A tryptophan on a β-strand was the landmark of the site, a patch of sheet and adjoining loops where aromatic side chains mixed with arginines and glutamates. The target was an Activator of Hsp90 ATPase homologue 1/2-like C-terminal domain-containing protein from Stappiaceae, and the binder was a 118-residue nanobody. All structures and outcomes here were predictions, with no measured affinity behind them.

Target sequence: MSAVQIDLAKECQAPAEHLWDILVSPRLWWGEGVVLDPVSGGRFFEPWKDAAGEHHTHGRVLEIQAPNFLLLKWWDEGWSFETEVSFQISALKAGSHIRLVHSGWQAAPEAEQRDLIAAHRQGWSYHLENLVTFAGKN

Starting nanobody: EVQLVESGGRLVRTGGSLRLSCAASGSTDSLIEIGWFRQAPGKEREVVALIFVVQGITWHADFVKGRFTISRDNAKNTVYLQMNSLKPEDTAVYYCAAATRSDYGDYWGQGTQVTVSS

Co-folded model of the target and the binder:
């Protein structure tokens, strides 16, 4: 039926607008080489390395509504498919809330889907925690 | 380095059709994405349609679905935007833009003006 999605949420001590500003500045919380141009059609770009060499993760801003919503087309170099990542930020009485959904995994080769989803869920959980921690302290 | 040259923009009437072309040259073997953006006066630039070159997949913004079609002539490094059922709201400068595998930024053409009259 529907593909398995990654669906994560965290609360942040910072107001929604501050969390947004940090979100769209990934060199601050993700890594120095990670770039996002936070406009419609802006590019996301992450260089990374493993034992097999250099790799790139790419994204394209499909929709953006500051300070609440960001939708990216998302794919690793070498994938024959692509996915989508959305971020939704809302204000709380004290602080803010962010929800991340990474979908479209049904386009991946069926044999790879579970491992890809598990690895990306783990990675997103790590990155999302870094994001809200950094935004709360800075 | 990639150079992009758009052509085909002109004045057309509501309901009309128009085909834009974008010729890519230079280091085109590293292209991963190429497509069309537009900017109307007083508005932010917005993405219209994209080709994800490695995946061989096209994408169209909701506001143009069913009316605009992006395509590519792989032999000529030329990308097209077929625009049908044109509306006055489609009036804008249309830009071709491309991304490469290892470069952070996009390459942009100079733009071509499309004007849709009532």
């Amino acid at each position: 039926m529907s593909a398995v999605q990654i669906d994560l949420a965290k609360e942040c001590q910072a107001p929604a607008e501050h969390l947004w500003d940090i979100l769209v500045s990934p060199r601050l919380w993700w890594g120095e080489g990670v770039v996002l141009d936070p406009v419609s059609g802006g590019r996301f770009f992450e260089p990374w390395k493993d034992a097999a060499g250099e790799h790139h993760t790419h994204g394209r801003v499909l929709e953006i509504q500051a300070p609440n919503f960001l939708l990216l087309k998302w794919w690793d170099e070498g994938w024959s498919f692509e996915t989508e990542v959305s971020f939704q930020i809302s204000a709380l009485k004290a602080g803010s809330h962010i929800r991340l959904v990474h979908s479209g995994w049904q386009a991946a080769p069926e044999a790879e889907q579970r491992d890809l989803i598990a690895a990306h869920r783990q990675g997103w959980s790590y990155h999302l925690e870094n994001l809200v921690t950094f935004a709360g302290k800075n | 380095e990639v150079q992009l040259v758009e052509s085909g923009g002109r004045l057309v009437r509501t309901g009309g059709s128009l085909r834009l072309s974008c010729a890519a040259s230079g280091s085109t073997d590293s292209l991963i994405e190429i497509g069309w953006f537009r900017q109307a006066p007083g508005k932010e630039r917005e993405v219209v349609a994209l080709i994800f070159v490695v995946q061989g997949i096209t994408w169209h913004a909701d506001f143009v679905k069913g009316r605009f079609t992006i395509s590519r002539d792989n032999a000529k490094n030329t990308v097209y935007l077929q625009m049908n059922s044109l509306k006055p709201e489609d009036t804008a400068v249309y830009y071709c833009a491309a991304a490469t595998r290892s470069d952070y930024g996009d390459y942009w053409g100079q733009g071509t003006q499309v004007t849709v009259s009532s």

Residues were numbered sequentially along each chain, without an antibody scheme. In the starting model, the binder's CDR1 met target H58 and R60, CDR2 lay against target W75 and the W79 to E82 loop, and CDR3 reached target R43, F45 and E77. Each variant was compared with the parent sequence, the best design up to that point.

Y104T, in the binder's CDR3, ranked about level with the starting design. The tyrosine had rested on target V35 and F45, whereas threonine reached only F45. The contact with V35 therefore seemed to contribute little, and the parent sequence stayed unchanged.

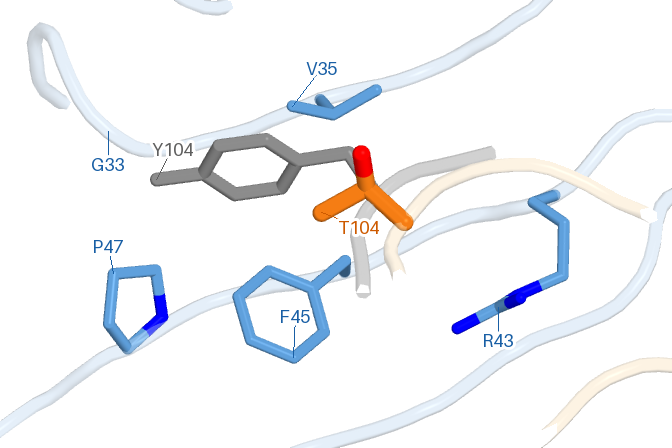
Y104T is shown near target V35 and F45, with the old side chain gray, the new one orange and target residues blue. These views use one predicted model apiece and draw its polar contacts as dashes; only those that persist from model to model count as bonds in the text.

The combination Q55S, T100L and Y104L ranked lower. In the parent sequence, binder Q55 hydrogen-bonded to the backbone of target W79 and lay against S80 and F81, while binder T100 only grazed target R43 and H58. The variant could not be placed reliably on the target, so its contacts offered no explanation.

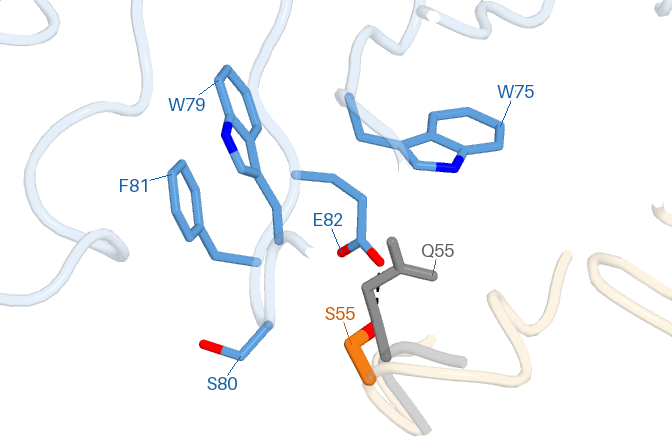
Q55S is shown beside target W79, S80, F81 and E82.

With E33N, Q55S and Y104K, the nanobody was expected to be a much weaker binder. Binder E33 had formed a salt bridge with target R60, which a neutral asparagine could not reproduce. That was a plausible cost, but the binding mode was uncertain and the mutations could not be judged separately.

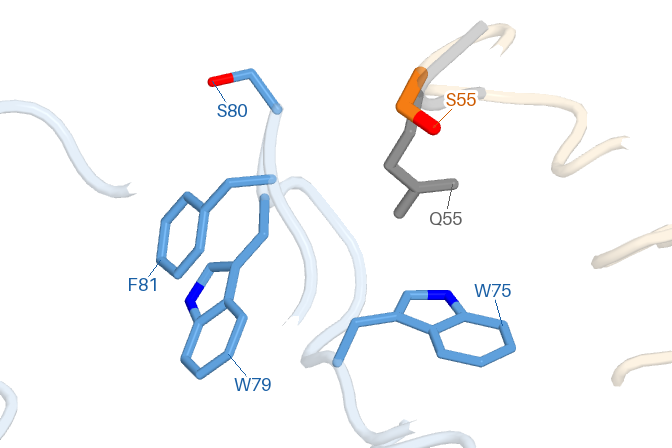
Q55S appears near target W79, S80 and F81, with the variant overlaid on the earlier pose.

A variant carrying I32Y, Y104E and D106Y ranked far worse. Binder I32 had leaned on target H58, Y104 on target V35 and F45, and D106 had paired with target R60. No dependable complex emerged. Losing the salt bridge and bringing a carboxylate to a nonpolar patch may both have hurt.

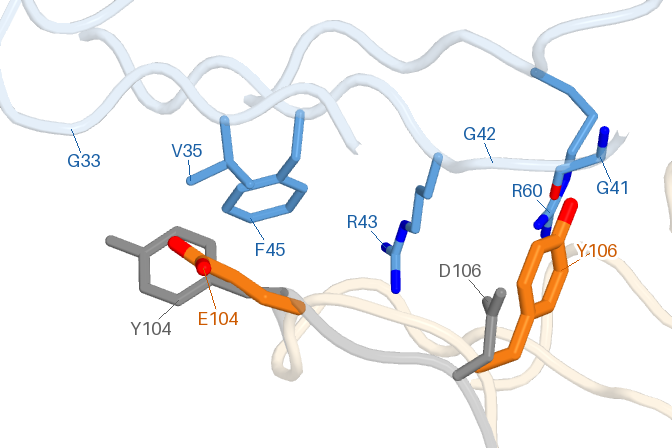
Y104E and D106Y are superimposed on the earlier pose, near target V35, F45 and R60.

I57F, in CDR2, was expected to reduce affinity. The isoleucine had sat against target E82, and with phenylalanine the nanobody had no well-defined position. A rigid ring may have been harder to accommodate there than the smaller aliphatic side chain.

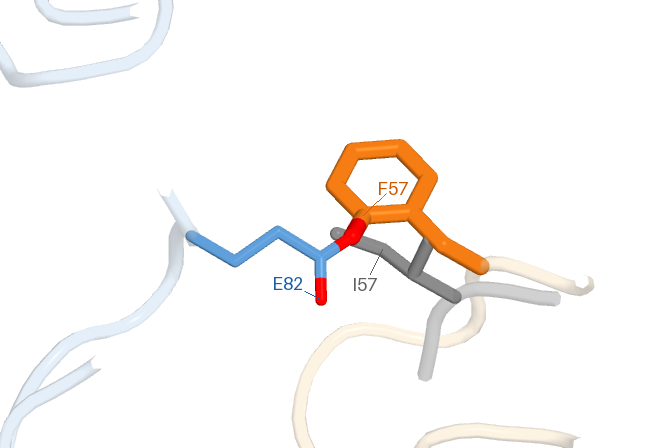
I57F is shown next to target E82.

Together, I32Y, Q55S and I57R were greatly inferior by the score. The original residues had contacted target H58, the W79 to F81 stretch, and E82, respectively. Arginine could in principle have paired with that glutamate, but the model was too uncertain to support such a pairing or to single out a cause.

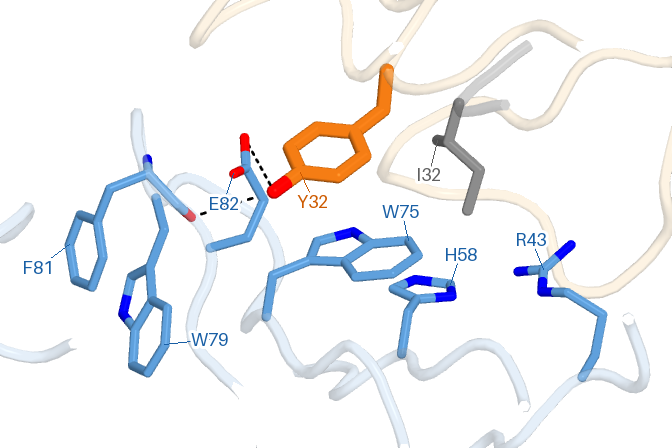
I32Y is shown among target R43, H58 and W75.

The CDR3 mutations S102T, D103N and D106I ranked far lower as a set. Binder S102 had brushed target F45 and H56, D103 had made a backbone hydrogen bond with target R43, and D106 had neutralized target R60. Isoleucine could not supply that charge, which perhaps contributed, although no trustworthy structure was available to check.

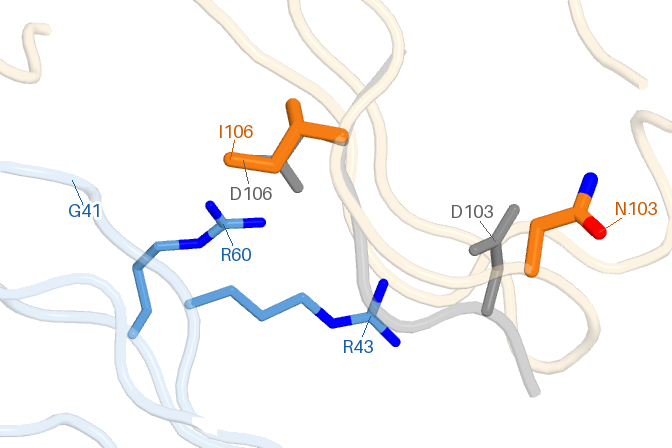
D106I and D103N are laid onto the earlier pose beside target G41, R43 and R60.

A99M alone was expected to reduce affinity sharply. The alanine's methyl group had fitted against target R43, while the methionine variant found no convincing placement. The likely reading was that the base of CDR3 had little room for a long side chain.

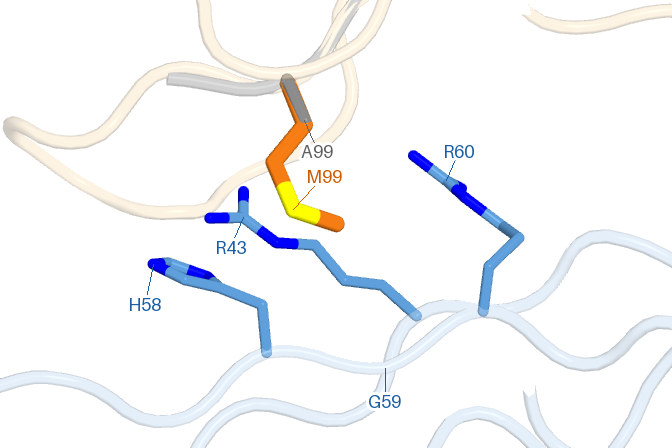
A99M is overlaid on the earlier pose, near target R43, H58 and R60.

S102G ranked far higher and became the parent sequence. Where serine had only skimmed target F45 and H56, glycine made a backbone hydrogen bond to target E77. Glycine can adopt backbone angles that are strained for other residues, and it probably let CDR3 settle closer to the glutamate.

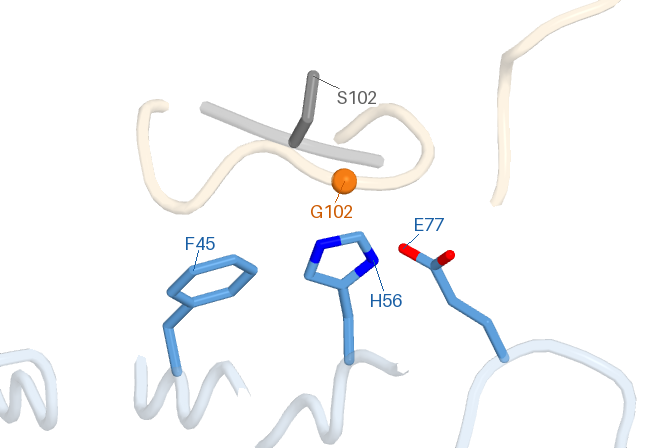
S102G is shown with target F45, H56 and E77.

On that background, R101N ranked worse and was not kept. Both side chains lay against target E77, but asparagine lacked the complementary charge. Elsewhere, binder E33 came close to the like-charged target E82, binder F52 exchanged target K73 for S80, and binder Q55 lost its hydrogen bond to the target F81 backbone. The cost may have come from the missing charge, this wider shift, or both.

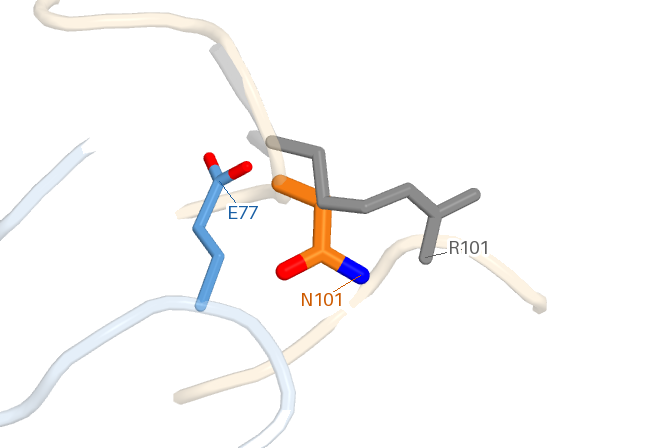
R101N is shown beside target E77.

A99W was expected to give a much weaker binder. In this parent sequence the alanine lay just within reach of target R43 and R60, and with tryptophan the complex was poorly defined. As with methionine, crowding seemed the likely cause. A lightly contacting residue did not necessarily have free space around it.

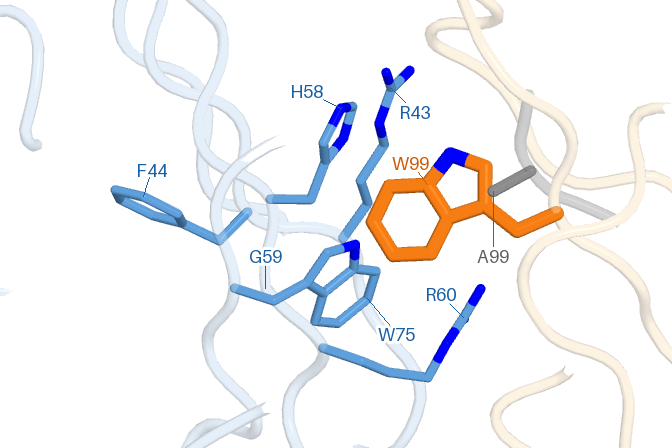
A99W is shown among target R43, H58, R60 and W75.

The variant with I57Y, G102I and D103Q ranked far lower. Binder residue 57 left target E82 for marginal contact with K73 and E84. Neither I102 nor Q103 held on to the target, so their predecessors' backbone hydrogen bonds to target E77 and R43 were gone, as was the one from binder G105 to R43. This fitted a need for glycine at 102, although that mutation was not isolated.

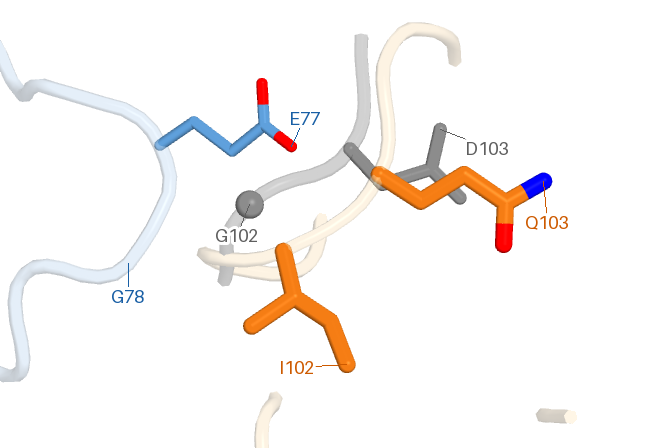
G102I and D103Q appear near target E77 and G78, with the old binder laid onto the new pose.

Q55S, D103S and Y104K together were expected to enhance affinity, and all were carried into the parent sequence alongside S102G. Binder Q55 had hydrogen-bonded to the backbone of target W79 and F81, whereas the shorter serine bonded to target E82. Binder F52 also took over from I57 in lying against that glutamate. In CDR3, S103 preserved the backbone hydrogen bond to target R43, while K104 stayed on target F45 but gave up the tyrosine's contacts with V35 and R43. This comparison alone could not apportion the gain.

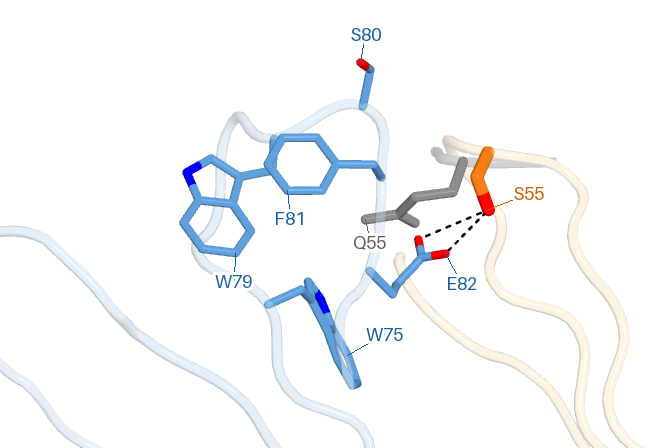
Q55S is shown with target W75, W79, F81 and E82.

S55F was far inferior to the new parent sequence by the score. Phenylalanine had no hydroxyl to replace the serine's hydrogen bond to target E82, and the nanobody could no longer be positioned with confidence. Its bulk may also have crowded the target loop.

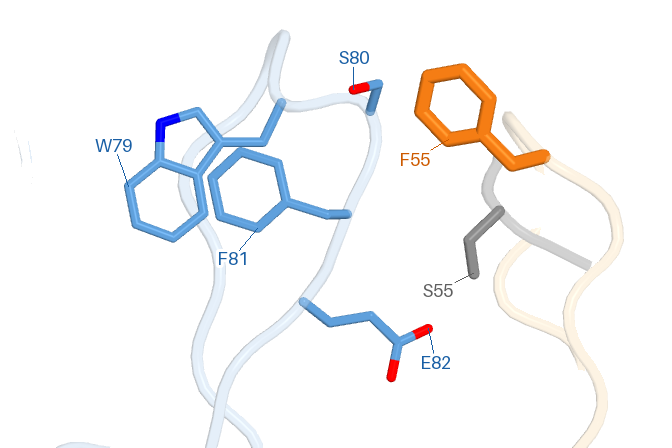
S55F is shown against the target loop from W79 to E82.

The reversion S55Q ranked far worse. Glutamine regained its hydrogen bond to the target W79 backbone and touched F81 and E82, but the hydrogen bond to E82 disappeared, and binder I32 and E33 both came away from target W75. This single mutation isolated the value of serine in this background. Its small size may have allowed CDR1 to close on the tryptophan, although earlier variants containing S55 had shown that it did not guarantee a gain.

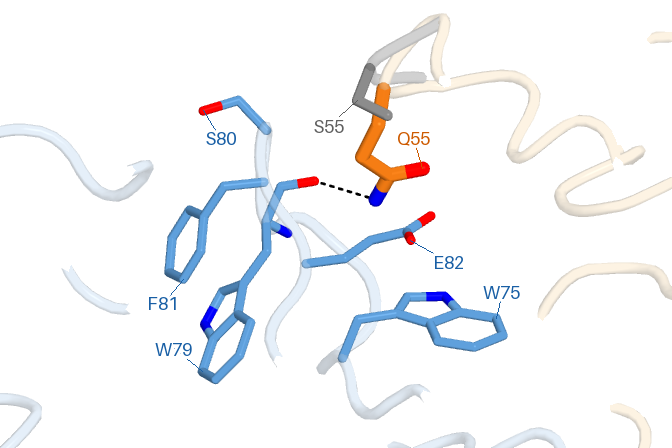
S55Q is shown near target W75, W79, F81 and E82.

Combining D29S, S55Q and K104Y gave a variant that ranked lower. Binder residue 29 had no stable contact in either form. Glutamine again traded the bond to target E82 for one to the W79 backbone. Tyrosine spread across target V35, R43 and F45 and made a backbone hydrogen bond to R43, while binder G105 lost its own. The drop was smaller than with S55Q alone, suggesting that one or both of the other mutations partly compensated.

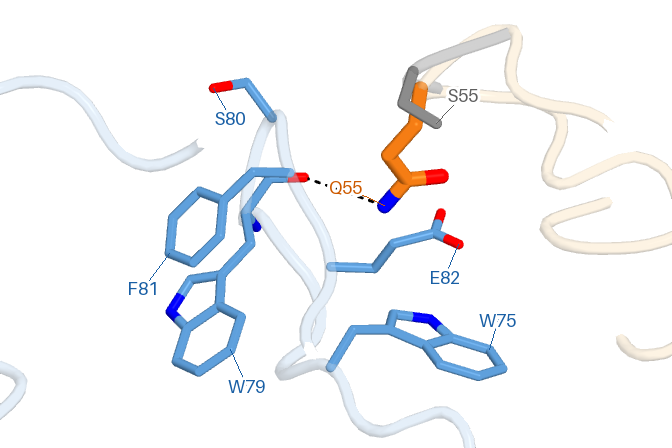
S55Q is drawn with target W79, S80, F81 and E82.

A99I was expected to be a weaker binder than the parent sequence. Isoleucine pressed against target R43, R60 and W75, where alanine had scarcely reached the arginines, but binder framework residue V47 lost its backbone hydrogen bond to target S40. The added bulk may have levered that edge of the interface away, in keeping with the methionine and tryptophan results.

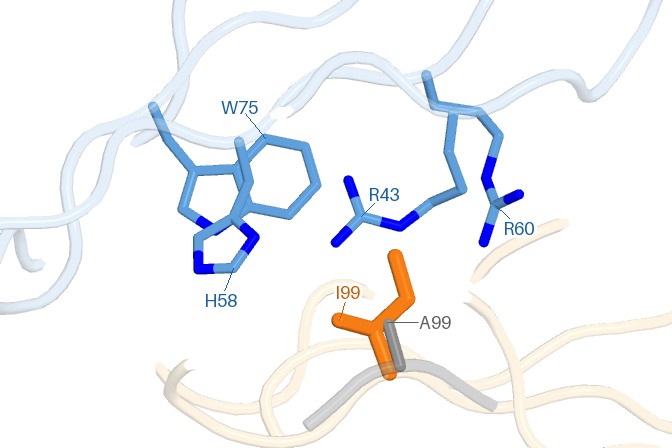
A99I is shown among target R43, H58, R60 and W75.

I32N, in CDR1, ranked far lower. Isoleucine had nestled against target H58 and W75. Asparagine still touched W75 and even hydrogen-bonded to it, but it left H58, and the backbone bonds from binder S103 and G105 to target R43 were lost. A nonpolar side chain apparently suited these rings better and may have helped keep CDR3 seated.

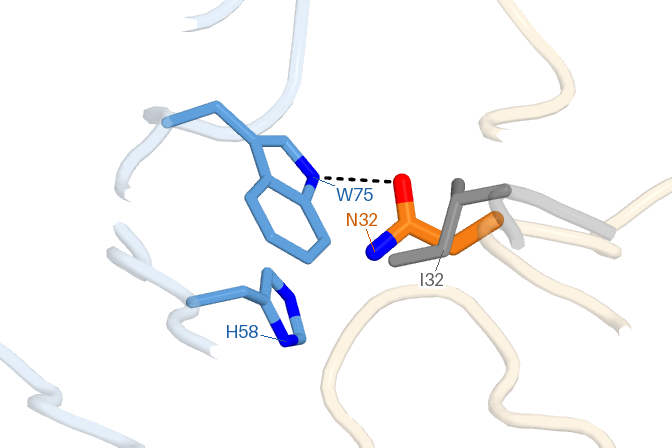
I32N is shown with target H58 and W75.

The best design overall carried Q55S, S102G, D103S and Y104K. It ranked far better than the starting nanobody, and its interface was predicted with confidence.

Final nanobody: EVQLVESGGRLVRTGGSLRLSCAASGSTDSLIEIGWFRQAPGKEREVVALIFVVSGITWHADFVKGRFTISRDNAKNTVYLQMNSLKPEDTAVYYCAAATRGSKGDYWGQGTQVTVSS

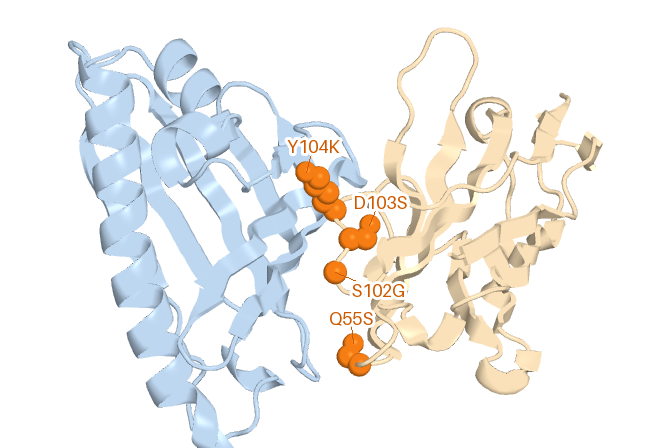
The whole final complex is shown with the target pale blue, the binder pale orange and the side chains that differ from the start as orange spheres.

Against this target, the predictions most clearly favored small residues at binder positions 55, 99 and 102, and a hydrophobic one at 32. Serine at 55 hydrogen-bonded to target E82, alanine at 99 outranked every larger replacement tried, glycine at 102 offered its backbone to target E77, and isoleucine at 32 covered target H58 and W75. Position 104, on target F45, was more tolerant, with tyrosine and threonine ranking alike and lysine present in the best design.

The favored model also met the target's arginines with acids and backbone. Binder E33 paired with target R60, D106 paired with target R43 and R60, and the backbones of binder S103 and G105 bonded to R43, although the acids were only ever replaced alongside other mutations. Binder R101 beside target E77, F52 on target K73, W75 and E82, and framework V47 at target S40 and G41 extended the interface. The predictions argued against added bulk at 55 or 99, phenylalanine at 57, asparagine at 32 or 101, and any change that pulled the CDR3 backbone away from target R43 and E77.